The binder covers a surface of the bacterial sulfurtransferase TusB formed by a helix, a strand near the C terminus and the adjoining strands and loops. It is a nanobody, numbered sequentially along its chain rather than by an antibody scheme. All structures and binding changes described here come from computation, and none has been checked by experiment.

Target sequence: MKILHIIRDKGHELAISTALAQATLGGQGIAQEVAILLIHDAVLTNSDTLKGLKVFALKDDVEARGVGARCNVPLLDYKGMLGLVFESDRVITW

Starting binder: QVQLQESGGGSVQAGGSLTLSCAASGYTSDNNIVGWFRQAPGKENEGVAAILNKGDITTYADSVKGRFTISRDNAKDTVYLRMNSLKPEDTAIYYCASEDTDEGSLDDSRYWGQGTQVTVSS

Structure prediction before any mutation:
């Protein structure tokens, strides 16, 4: 089961803790993959809070905010975002 | 709120063609994604094709590339799945789903149609 969290706000604690809890279940032999896509102001989230999670950020939003050099997560263009959503069994937007 | 209605399902012989329609009522945005998914008996739901409103960007499952085409008619708020060279393995209930990545949802942000049966005989 593939779960995608789309996060729009910087430092969204509930979304991050929910994704981490779900990822922990995957590590216990439950067939569950969890990913985060950061869009809008969420691309400004402190990367330390995202450790242990599979995280992507939307390239256009990173570039618009001038944080490309400081962004430590893989960037997706719109085609990459479409692919990520398409491959996911559940999508939760925060 | 978005409501989706699928149509165009039916029975065909292998090698035949069908076109499915997904009519949306409600609002759309540049970040609206419409996808086709299918579920065969005893199998998990799998993605077939999807289209993003912004730039008409499309993606396809490997199993349908070259045979299926997803397209959009903005004037009718309708997304189509043209299915050519159908195989018995394509037999499933086909669902359309709509997602707006700019709208919040606490559990699942996708809207789903009720599904339409496609049956491909040998």
């Amino acid at each position: 089961m593939k779960i995608l969290h789309i996060i729009r706000d910087k430092g969204h604690e509930l979304a991050i803790s929910t994704a981490l809890a779900q990822a922990t279940l995957g590590g216990q032999g439950i067939a569950q993959e969890v990913a985060i896509l950061l869009i809008h102001d969420a691309v400004l989230t402190n990367s330390d809070t995202l450790k242990g999670l599979k995280v992507f950020a939307l390239k256009d939003d990173v570039e618009a905010r001038g944080v490309g050099a400081r962004c430590n997560v893989p960037l997706l263009d719109y085609k990459g975002m479409l692919g990520l959503v398409f491959e996911s069994d559940r999508v939760i937007t925060w | 709120q978005v409501q989706l209605q699928e149509s165009g399902g039916g029975s065909v012989q292998a090698g035949g063609s069908l076109t499915l329609s997904c009519a949306a009522s409600g609002y759309t945005s540049d970040n609206n994604i419409v996808g086709w998914f299918r579920q065969a008996p005893g199998k998990e739901n799998e993605g077939v094709a999807a289209i993003l409103n912004k730039g008409d960007i499309t993606t396809y499952a490997d199993s349908v590339k070259g045979r299926f085409t997803i397209s959009r008619d903005n004037a009718k708020d309708t997304v189509y799945l043209r299915m050519n060279s159908l195989k018995p393995e394509d037999t499933a209930i086909y669902y359309c789903a709509s997602e707006d990545t700019d709208e919040g949802s606490l559990d699942d942000s996708r809207y789903w149609g009720q599904g339409t049966q496609v049956t491909v005989s040998s």

In the starting model, the binder's CDR1 and CDR2 loops lie against the target helix spanning Tyr78 to Phe86. CDR3 follows the target strand from Arg90 to Thr93 and reaches target Ile6, Arg8 and His40. Each step mutates the running best, initially the starting binder, and is compared with it.

Step 1 changes serine 105 to tyrosine and aspartate 108 to threonine in CDR3. The serine shares a backbone hydrogen bond with target Thr93, while the aspartate grazes target Val91 and Ile92. The pair counts as a predicted loss for binding and is dropped. The variant has no reliable modelled placement, so contacts cannot explain the result.

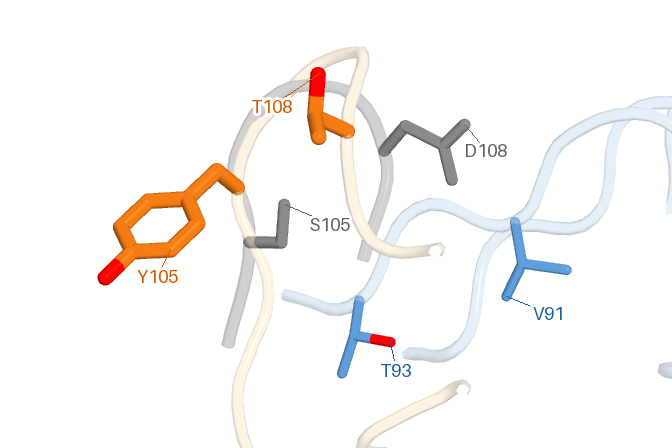
Serine 105 to tyrosine and aspartate 108 to threonine near target Val91 and Thr93, with old side chains gray, new ones orange and target residues blue. The close-ups each come from a single predicted structure, whose polar contacts are dashed; only those that persist from model to model count as bonds in the text.

Step 2 changes isoleucine 51 to methionine and isoleucine 57 to arginine in CDR2. The first only brushes target Leu82, whereas the second rests on target Tyr78, Lys79 and Leu82. There is reason to expect much weaker binding, and the pair is discarded. No dependable pose emerges, though a positive charge beside target Lys79 is a plausible liability.

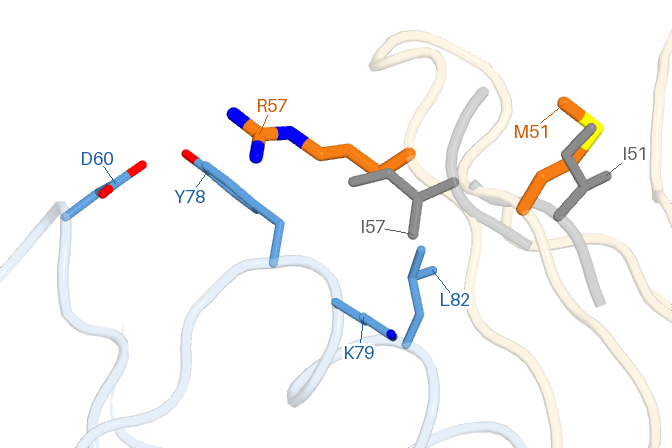
Isoleucine 51 to methionine and isoleucine 57 to arginine, with target Tyr78, Lys79 and Leu82.

Step 3 combines threonine 101 to valine with serine 105 to tyrosine. The threonine lies against target Ile6, and the serine has its backbone bond to target Thr93. The variant seems, in prediction, to bind more strongly and becomes the running best. Binder Val101 touches target Met81 as well as Ile6, and binder Tyr105 keeps the backbone bond. Binder Glu99 gains target Val85, although it and binder Ser109 each lose a hydrogen bond to target Thr93. Replacing a hydroxyl with a methyl probably suits the nonpolar patch, but neither mutation is isolated.

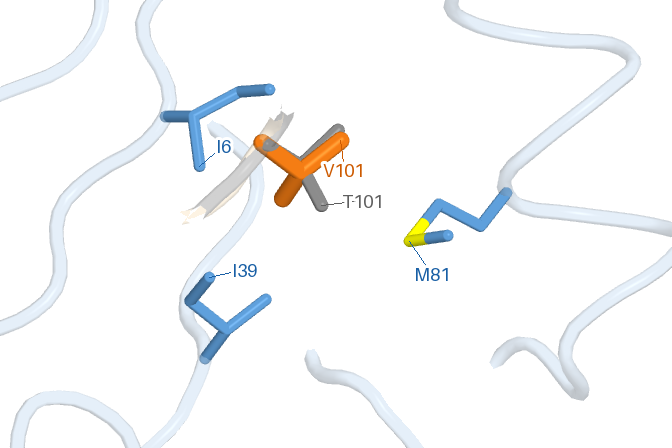
Threonine 101 to valine, with target Ile6, Ile39 and Met81.

Step 4 changes aspartate 100 to glutamate and arginine 110 to lysine. The aspartate scarcely meets target Thr93, while the arginine hydrogen-bonds to the backbone of target Val85 and Ser88. With these mutations, the modelled interaction is severely undermined, and both are dropped. The complex cannot be placed with confidence. Lysine keeps the charge but may fail to bridge two carbonyls as arginine's broad guanidinium group can.

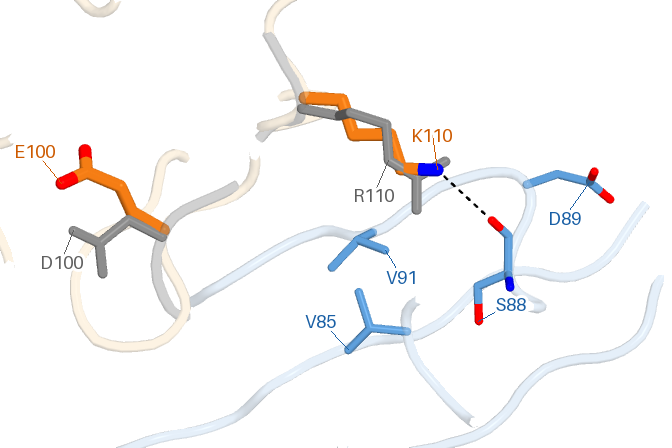
Aspartate 100 to glutamate and arginine 110 to lysine, with target Val85, Ser88, Asp89 and Val91.

Step 5 changes aspartate 107 to serine and aspartate 108 to asparagine. The former makes a backbone hydrogen bond to target Arg90, and the latter skims target Asp89 through Ile92. The pair appears to compromise predicted binding and is not kept. Both replacements make only glancing contact, and the backbone bond disappears. Removing both negative charges near target Arg90 may be the cost.

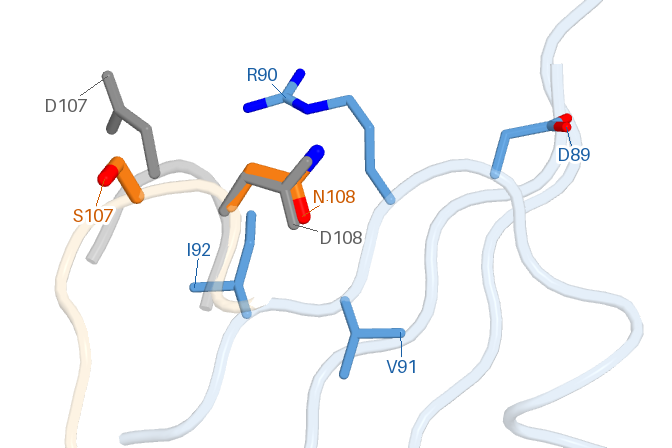
Aspartate 107 to serine and aspartate 108 to asparagine, with target Asp89 through Ile92.

Step 6 changes leucine 52 to isoleucine and threonine 58 to aspartate. The leucine nestles among target Tyr78, Met81 and Leu82, and the threonine backbone bonds to target Lys79. This is a heavy predicted loss, so the running best stands. Binder Asp58 retains the bond, but binder Ile52 reaches only target Leu82. Branching closer to the backbone probably fills this site less well.

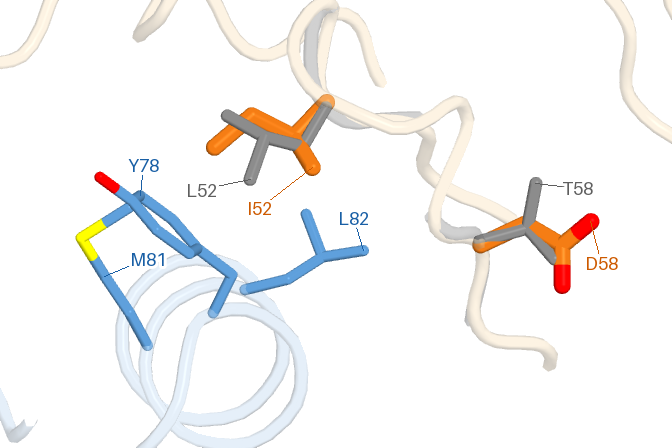
Leucine 52 to isoleucine and threonine 58 to aspartate, with target Tyr78, Met81 and Leu82.

Step 7 changes lysine 54 to arginine, at a CDR2 position that leans on target Tyr78. Stronger binding is expected, and the mutation is carried forward. Binder Arg54 touches the same tyrosine, while binder Ile57 loses contact with it. The contacts alone do not explain the gain, although a flat guanidinium group may lie better against an aromatic ring.

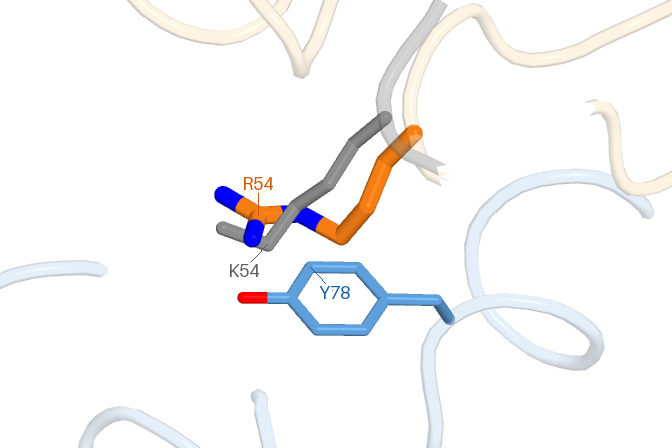
Lysine 54 to arginine beside target Tyr78.

Step 8 changes leucine 106 to glycine and aspartate 107 to isoleucine. The leucine rests on target Trp94, and in the current model the aspartate forms a salt bridge with target Arg90. The variant is predicted to bind more tightly than the running best and replaces it. Binder Gly106 pairs backbone to backbone with target Thr93, while binder Ile107 only brushes the strand. The backbones of binder Glu103 and Gly104 gain bonds to target Thr93 and Arg8, respectively, and binder Ile57 regains target Tyr78. Glycine's flexibility may let the loop settle closer, though the credit belongs to the pair.

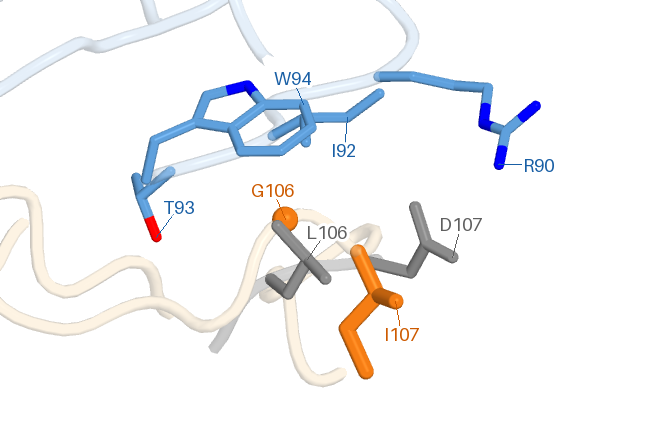
Leucine 106 to glycine and aspartate 107 to isoleucine, with target Arg90, Ile92, Thr93 and Trp94.

Step 9 changes glutamate 99 to tryptophan and aspartate 108 to threonine. The glutamate lies on target Val85, and this aspartate now supplies the salt bridge to target Arg90. The mutations greatly weaken the computed interaction and are rejected. Binder Trp99 adds target Val91, and binder Phe37 meets target Phe86. However, the salt bridge goes, as do backbone bonds from binder residues 103 to 105 to target Thr93. The bulky ring may displace the loop, compounding the lost charge.

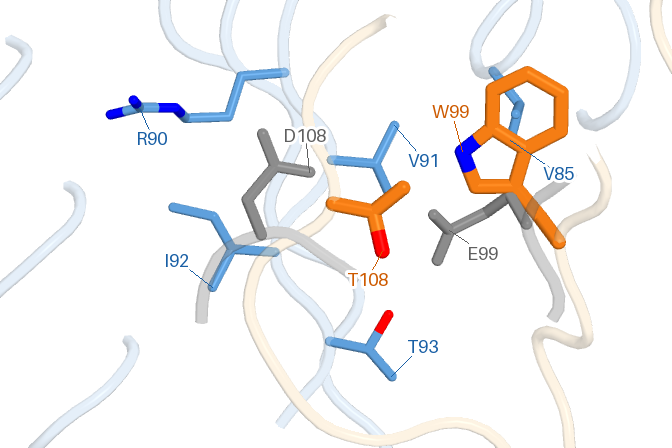
Glutamate 99 to tryptophan and aspartate 108 to threonine, with target Val85 and Arg90 through Thr93.

Step 10 pairs glutamate 99 to tryptophan with glycine 104 to asparagine. The glutamate touches target Val85, and the glycine backbone bonds to target Arg8 and Thr93. In the calculations, binding appears to suffer, and neither mutation is kept. Binder Trp99 stays on target Val85, but binder residues 103 to 105 again release target Thr93, and binder Val101 leaves target Ile6. New contacts with target His40 and Asp89 apparently do not compensate. The repeated disruption suggests that tryptophan is too large here.

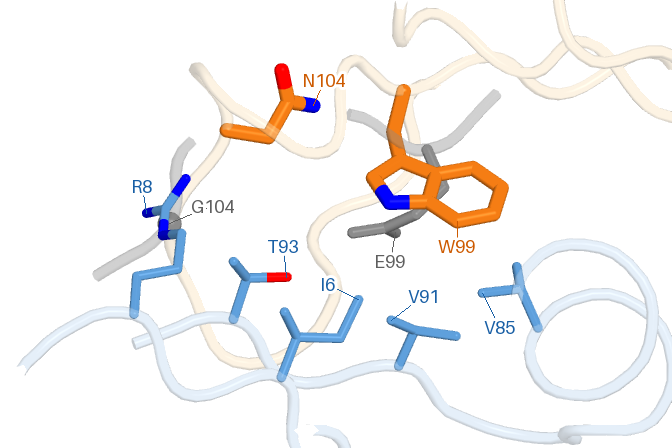
Glutamate 99 to tryptophan and glycine 104 to asparagine, with target Ile6, Arg8, Val85 and Thr93.

Step 11 changes leucine 52 to methionine and glycine 106 to leucine. The old residues contact target Tyr78, Met81 and Leu82, and the target Thr93 backbone, respectively. The pair is a large predicted setback and is dropped. Binder Met52 keeps all those helix contacts. Binder Leu106 returns to target Trp94 but gives up the backbone pairing, and binder Glu103 and Gly104 lose their bonds to the target. This suggests that glycine helps shape the loop, although methionine may share the blame.

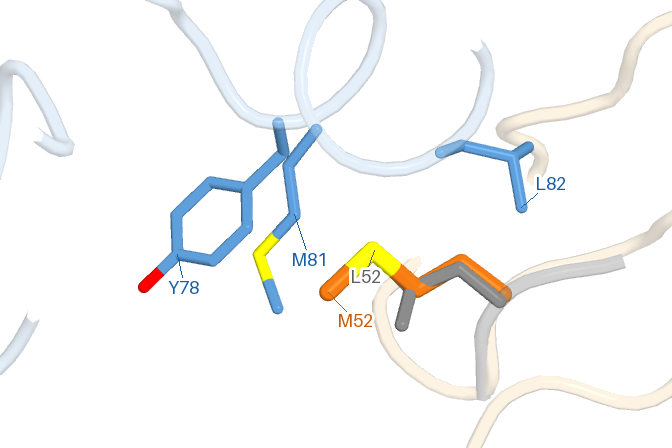
Leucine 52 to methionine, with target Tyr78, Met81 and Leu82.

Step 12 changes leucine 52 to phenylalanine and arginine 54 to methionine. Both old residues touch target Tyr78, and the leucine also covers target Met81 and Leu82. Far weaker binding is to be expected, and the variant is set aside. Binder Phe52 retains only the tyrosine, and binder Met54 makes no lasting contact. Although binder Ile57 picks up target Leu82, the thinner coverage of the helix probably accounts for the result.

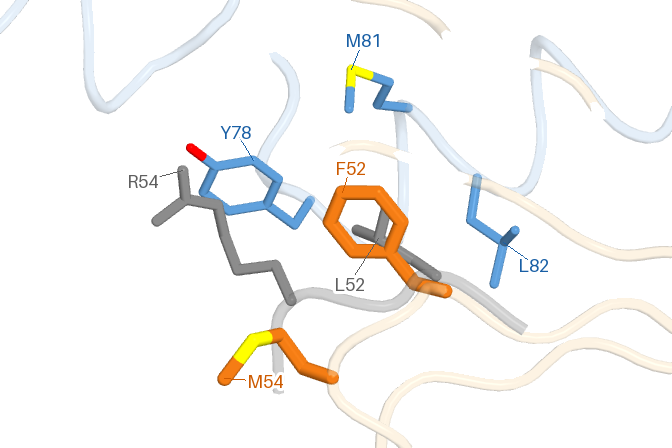
Leucine 52 to phenylalanine and arginine 54 to methionine, with target Tyr78, Met81 and Leu82.

Step 13 changes asparagine 53 to leucine, at a CDR2 position without a persistent target contact. The modelled variant seems to bind about as strongly as the running best, which is retained. The leucine also stays clear of the target, probably explaining the indifference. Elsewhere, binder Asp102 gains a salt bridge to target Arg8 and packing against target His40, while binder Glu103 and Gly104 lose bonds to target Thr93.

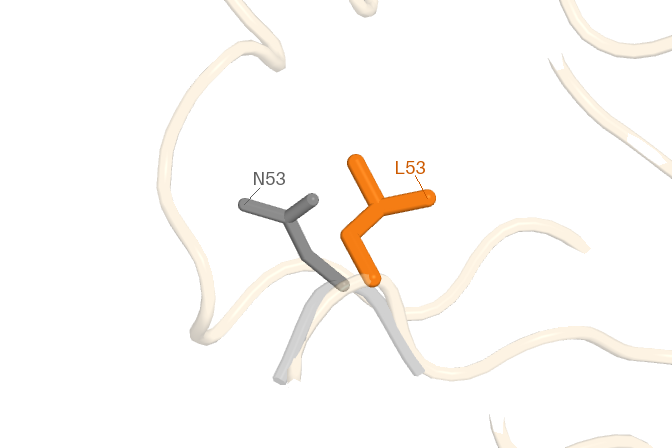
Asparagine 53 to leucine, with no target residue near enough to be drawn.

Step 14 changes alanine 50 to aspartate and aspartate 108 to tryptophan. The alanine sits against target Phe86, and the aspartate pairs with target Arg90. Owing to these mutations, the predicted interaction is badly eroded, and both are discarded. No trustworthy pose is available. Burying a charge against phenylalanine and replacing an acid with a bulky ring could each be harmful.

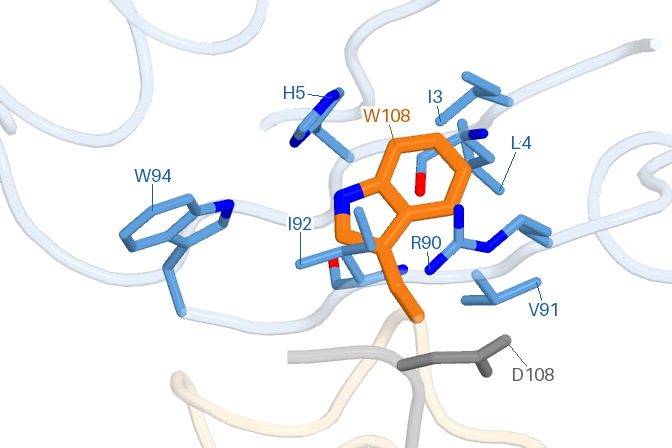
Aspartate 108 to tryptophan, with the variant laid onto the earlier design's pose near target His5, Arg90, Ile92 and Trp94.

Step 15 combines leucine 52 to phenylalanine with tyrosine 105 to leucine. The leucine occupies its site among target Tyr78, Met81 and Leu82, and the tyrosine backbone pairs with target Thr93. The pair appears to impair computed binding sharply and is not adopted. Binder Leu105 preserves the pairing, but binder Gly104 loses its bonds to target Arg8 and Thr93. Binder Phe52 again misses target Met81, suggesting that a rigid ring fits poorly there.

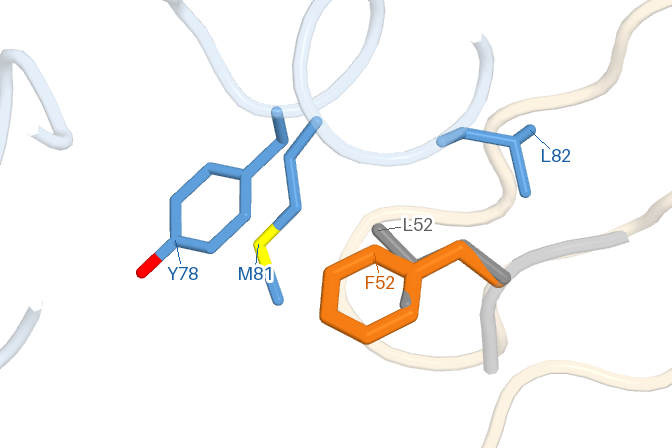
Leucine 52 to phenylalanine, with target Tyr78, Met81 and Leu82.

Step 16 changes threonine 58 to glutamine, where the binder backbone bonds to target Lys79. The mutation ranks as a predicted loss and is dropped. The bond survives, so the contacts offer no explanation. Threonine's branched side chain may support the local backbone shape better than either glutamine or aspartate.

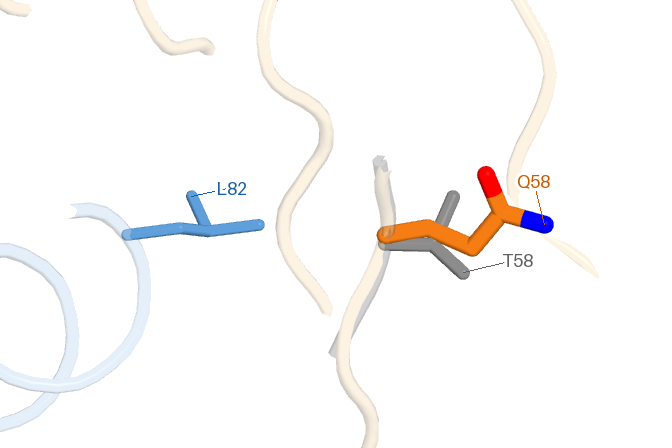
Threonine 58 to glutamine near target Leu82.

Step 17 changes asparagine 32 to arginine in CDR1 and glutamate 99 to leucine in CDR3. The asparagine has no stable target contact, and the glutamate lies on target Val85. There are grounds to expect stronger binding, and both mutations enter the running best. Binder Arg32 remains out of contact, while binder Leu99 spans target Val85 and Val91. Binder Ser109 gains packing and a hydrogen bond with target Thr93, although binder Tyr105 loses its backbone-to-backbone pairing there and binder Asp108 its salt bridge. Leucine probably suits the two valines without tryptophan's bulk, but an indirect contribution from the arginine remains possible.

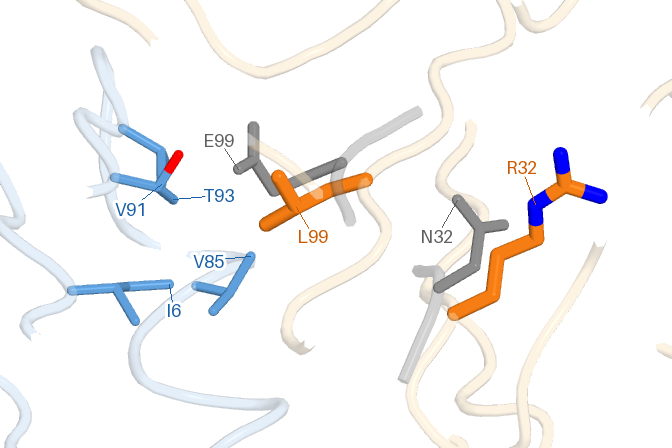
Asparagine 32 to arginine and glutamate 99 to leucine, with target Ile6, Val85, Val91 and Thr93.

Step 18 changes isoleucine 33 to tryptophan and arginine 110 to aspartate. The isoleucine covers target Leu82 and Val85, and the arginine bonds to the backbone of target Val85 and Ser88. The variant is predicted to bind far less strongly and is rejected. Its position on the target is uncertain. Tryptophan may crowd the helix, and aspartate cannot donate the hydrogen bonds that arginine does.

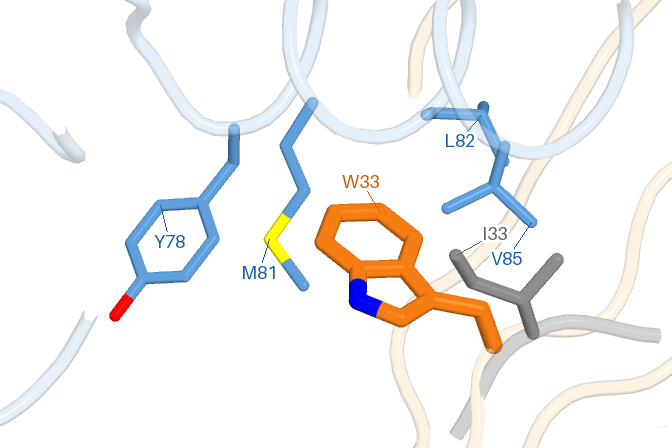
Isoleucine 33 to tryptophan, with target Tyr78, Met81, Leu82 and Val85.

Step 19 changes tyrosine 105 to tryptophan, where the binder backbone bonds to target Thr93. The modelled interaction is essentially undisturbed in strength, and the tyrosine stays. Binder Trp105 pairs with the target Thr93 backbone, while binder Arg110 trades a bond to target Val85 for one to target Asp89. Contact through the main chain probably explains why either ring serves.

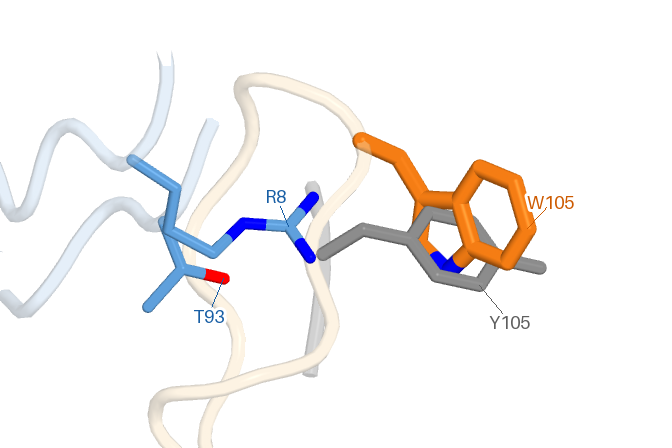
Tyrosine 105 to tryptophan, with target Arg8 and Thr93.

The best design overall comes from step 17. It carries Arg32, Arg54, Leu99, Val101, Tyr105, Gly106 and Ile107 as changes from the start, has a confidently modelled interface and is predicted to bind far better than the starting binder.

Final binder: QVQLQESGGGSVQAGGSLTLSCAASGYTSDNRIVGWFRQAPGKENEGVAAILNRGDITTYADSVKGRFTISRDNAKDTVYLRMNSLKPEDTAIYYCASLDVDEGYGIDSRYWGQGTQVTVSS

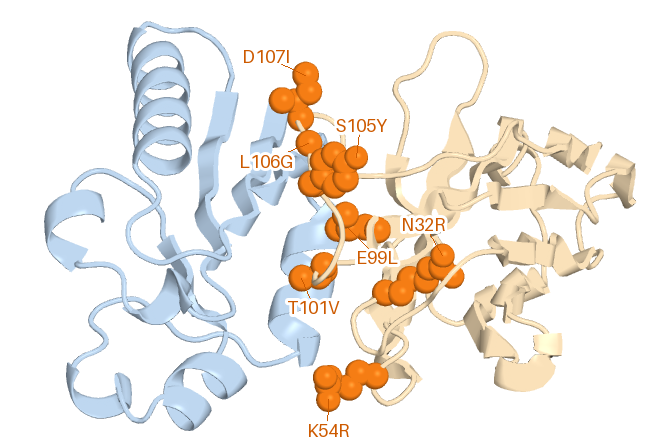
The whole final complex, with the target pale blue, the binder pale orange and side chains that differ from the start as orange spheres.

Against the target helix, the predictions favor closely fitted nonpolar side chains: binder Ile33 on target Leu82 and Val85, binder Ala50 on target Phe86, and binder Leu52 among target Tyr78, Met81 and Leu82. Binder Arg54 is preferred to lysine beside target Tyr78, with binder Ile57, Thr58 and Thr59 completing this face. Moderately sized nonpolar residues also suit binder positions 99, against target Val85 and Val91, and 101, against target Ile6 and Met81.

Toward the target strand and loops, the predictions favor hydrogen bonding. Glycines at binder positions 104 and 106 bring the backbone to target Arg8 and Thr93. Binder Asp102 engages target His40, binder Ser109 engages target Val91 and Thr93, and binder Arg110 reaches the backbone of target Val85 and Ser88. Binder position 53 tolerates leucine, and position 105 accepts either large ring tested.

The predictions disfavor every variant that replaces binder Leu52, Thr58, Asp108 or Arg110, although Asp108 has no salt bridge in the final model. They also argue against tryptophan at binder positions 33 and 99, charges at 50 and 57, and larger residues in place of the two glycines. Most of these cautions rest on paired mutations, so they are less certain for any single position.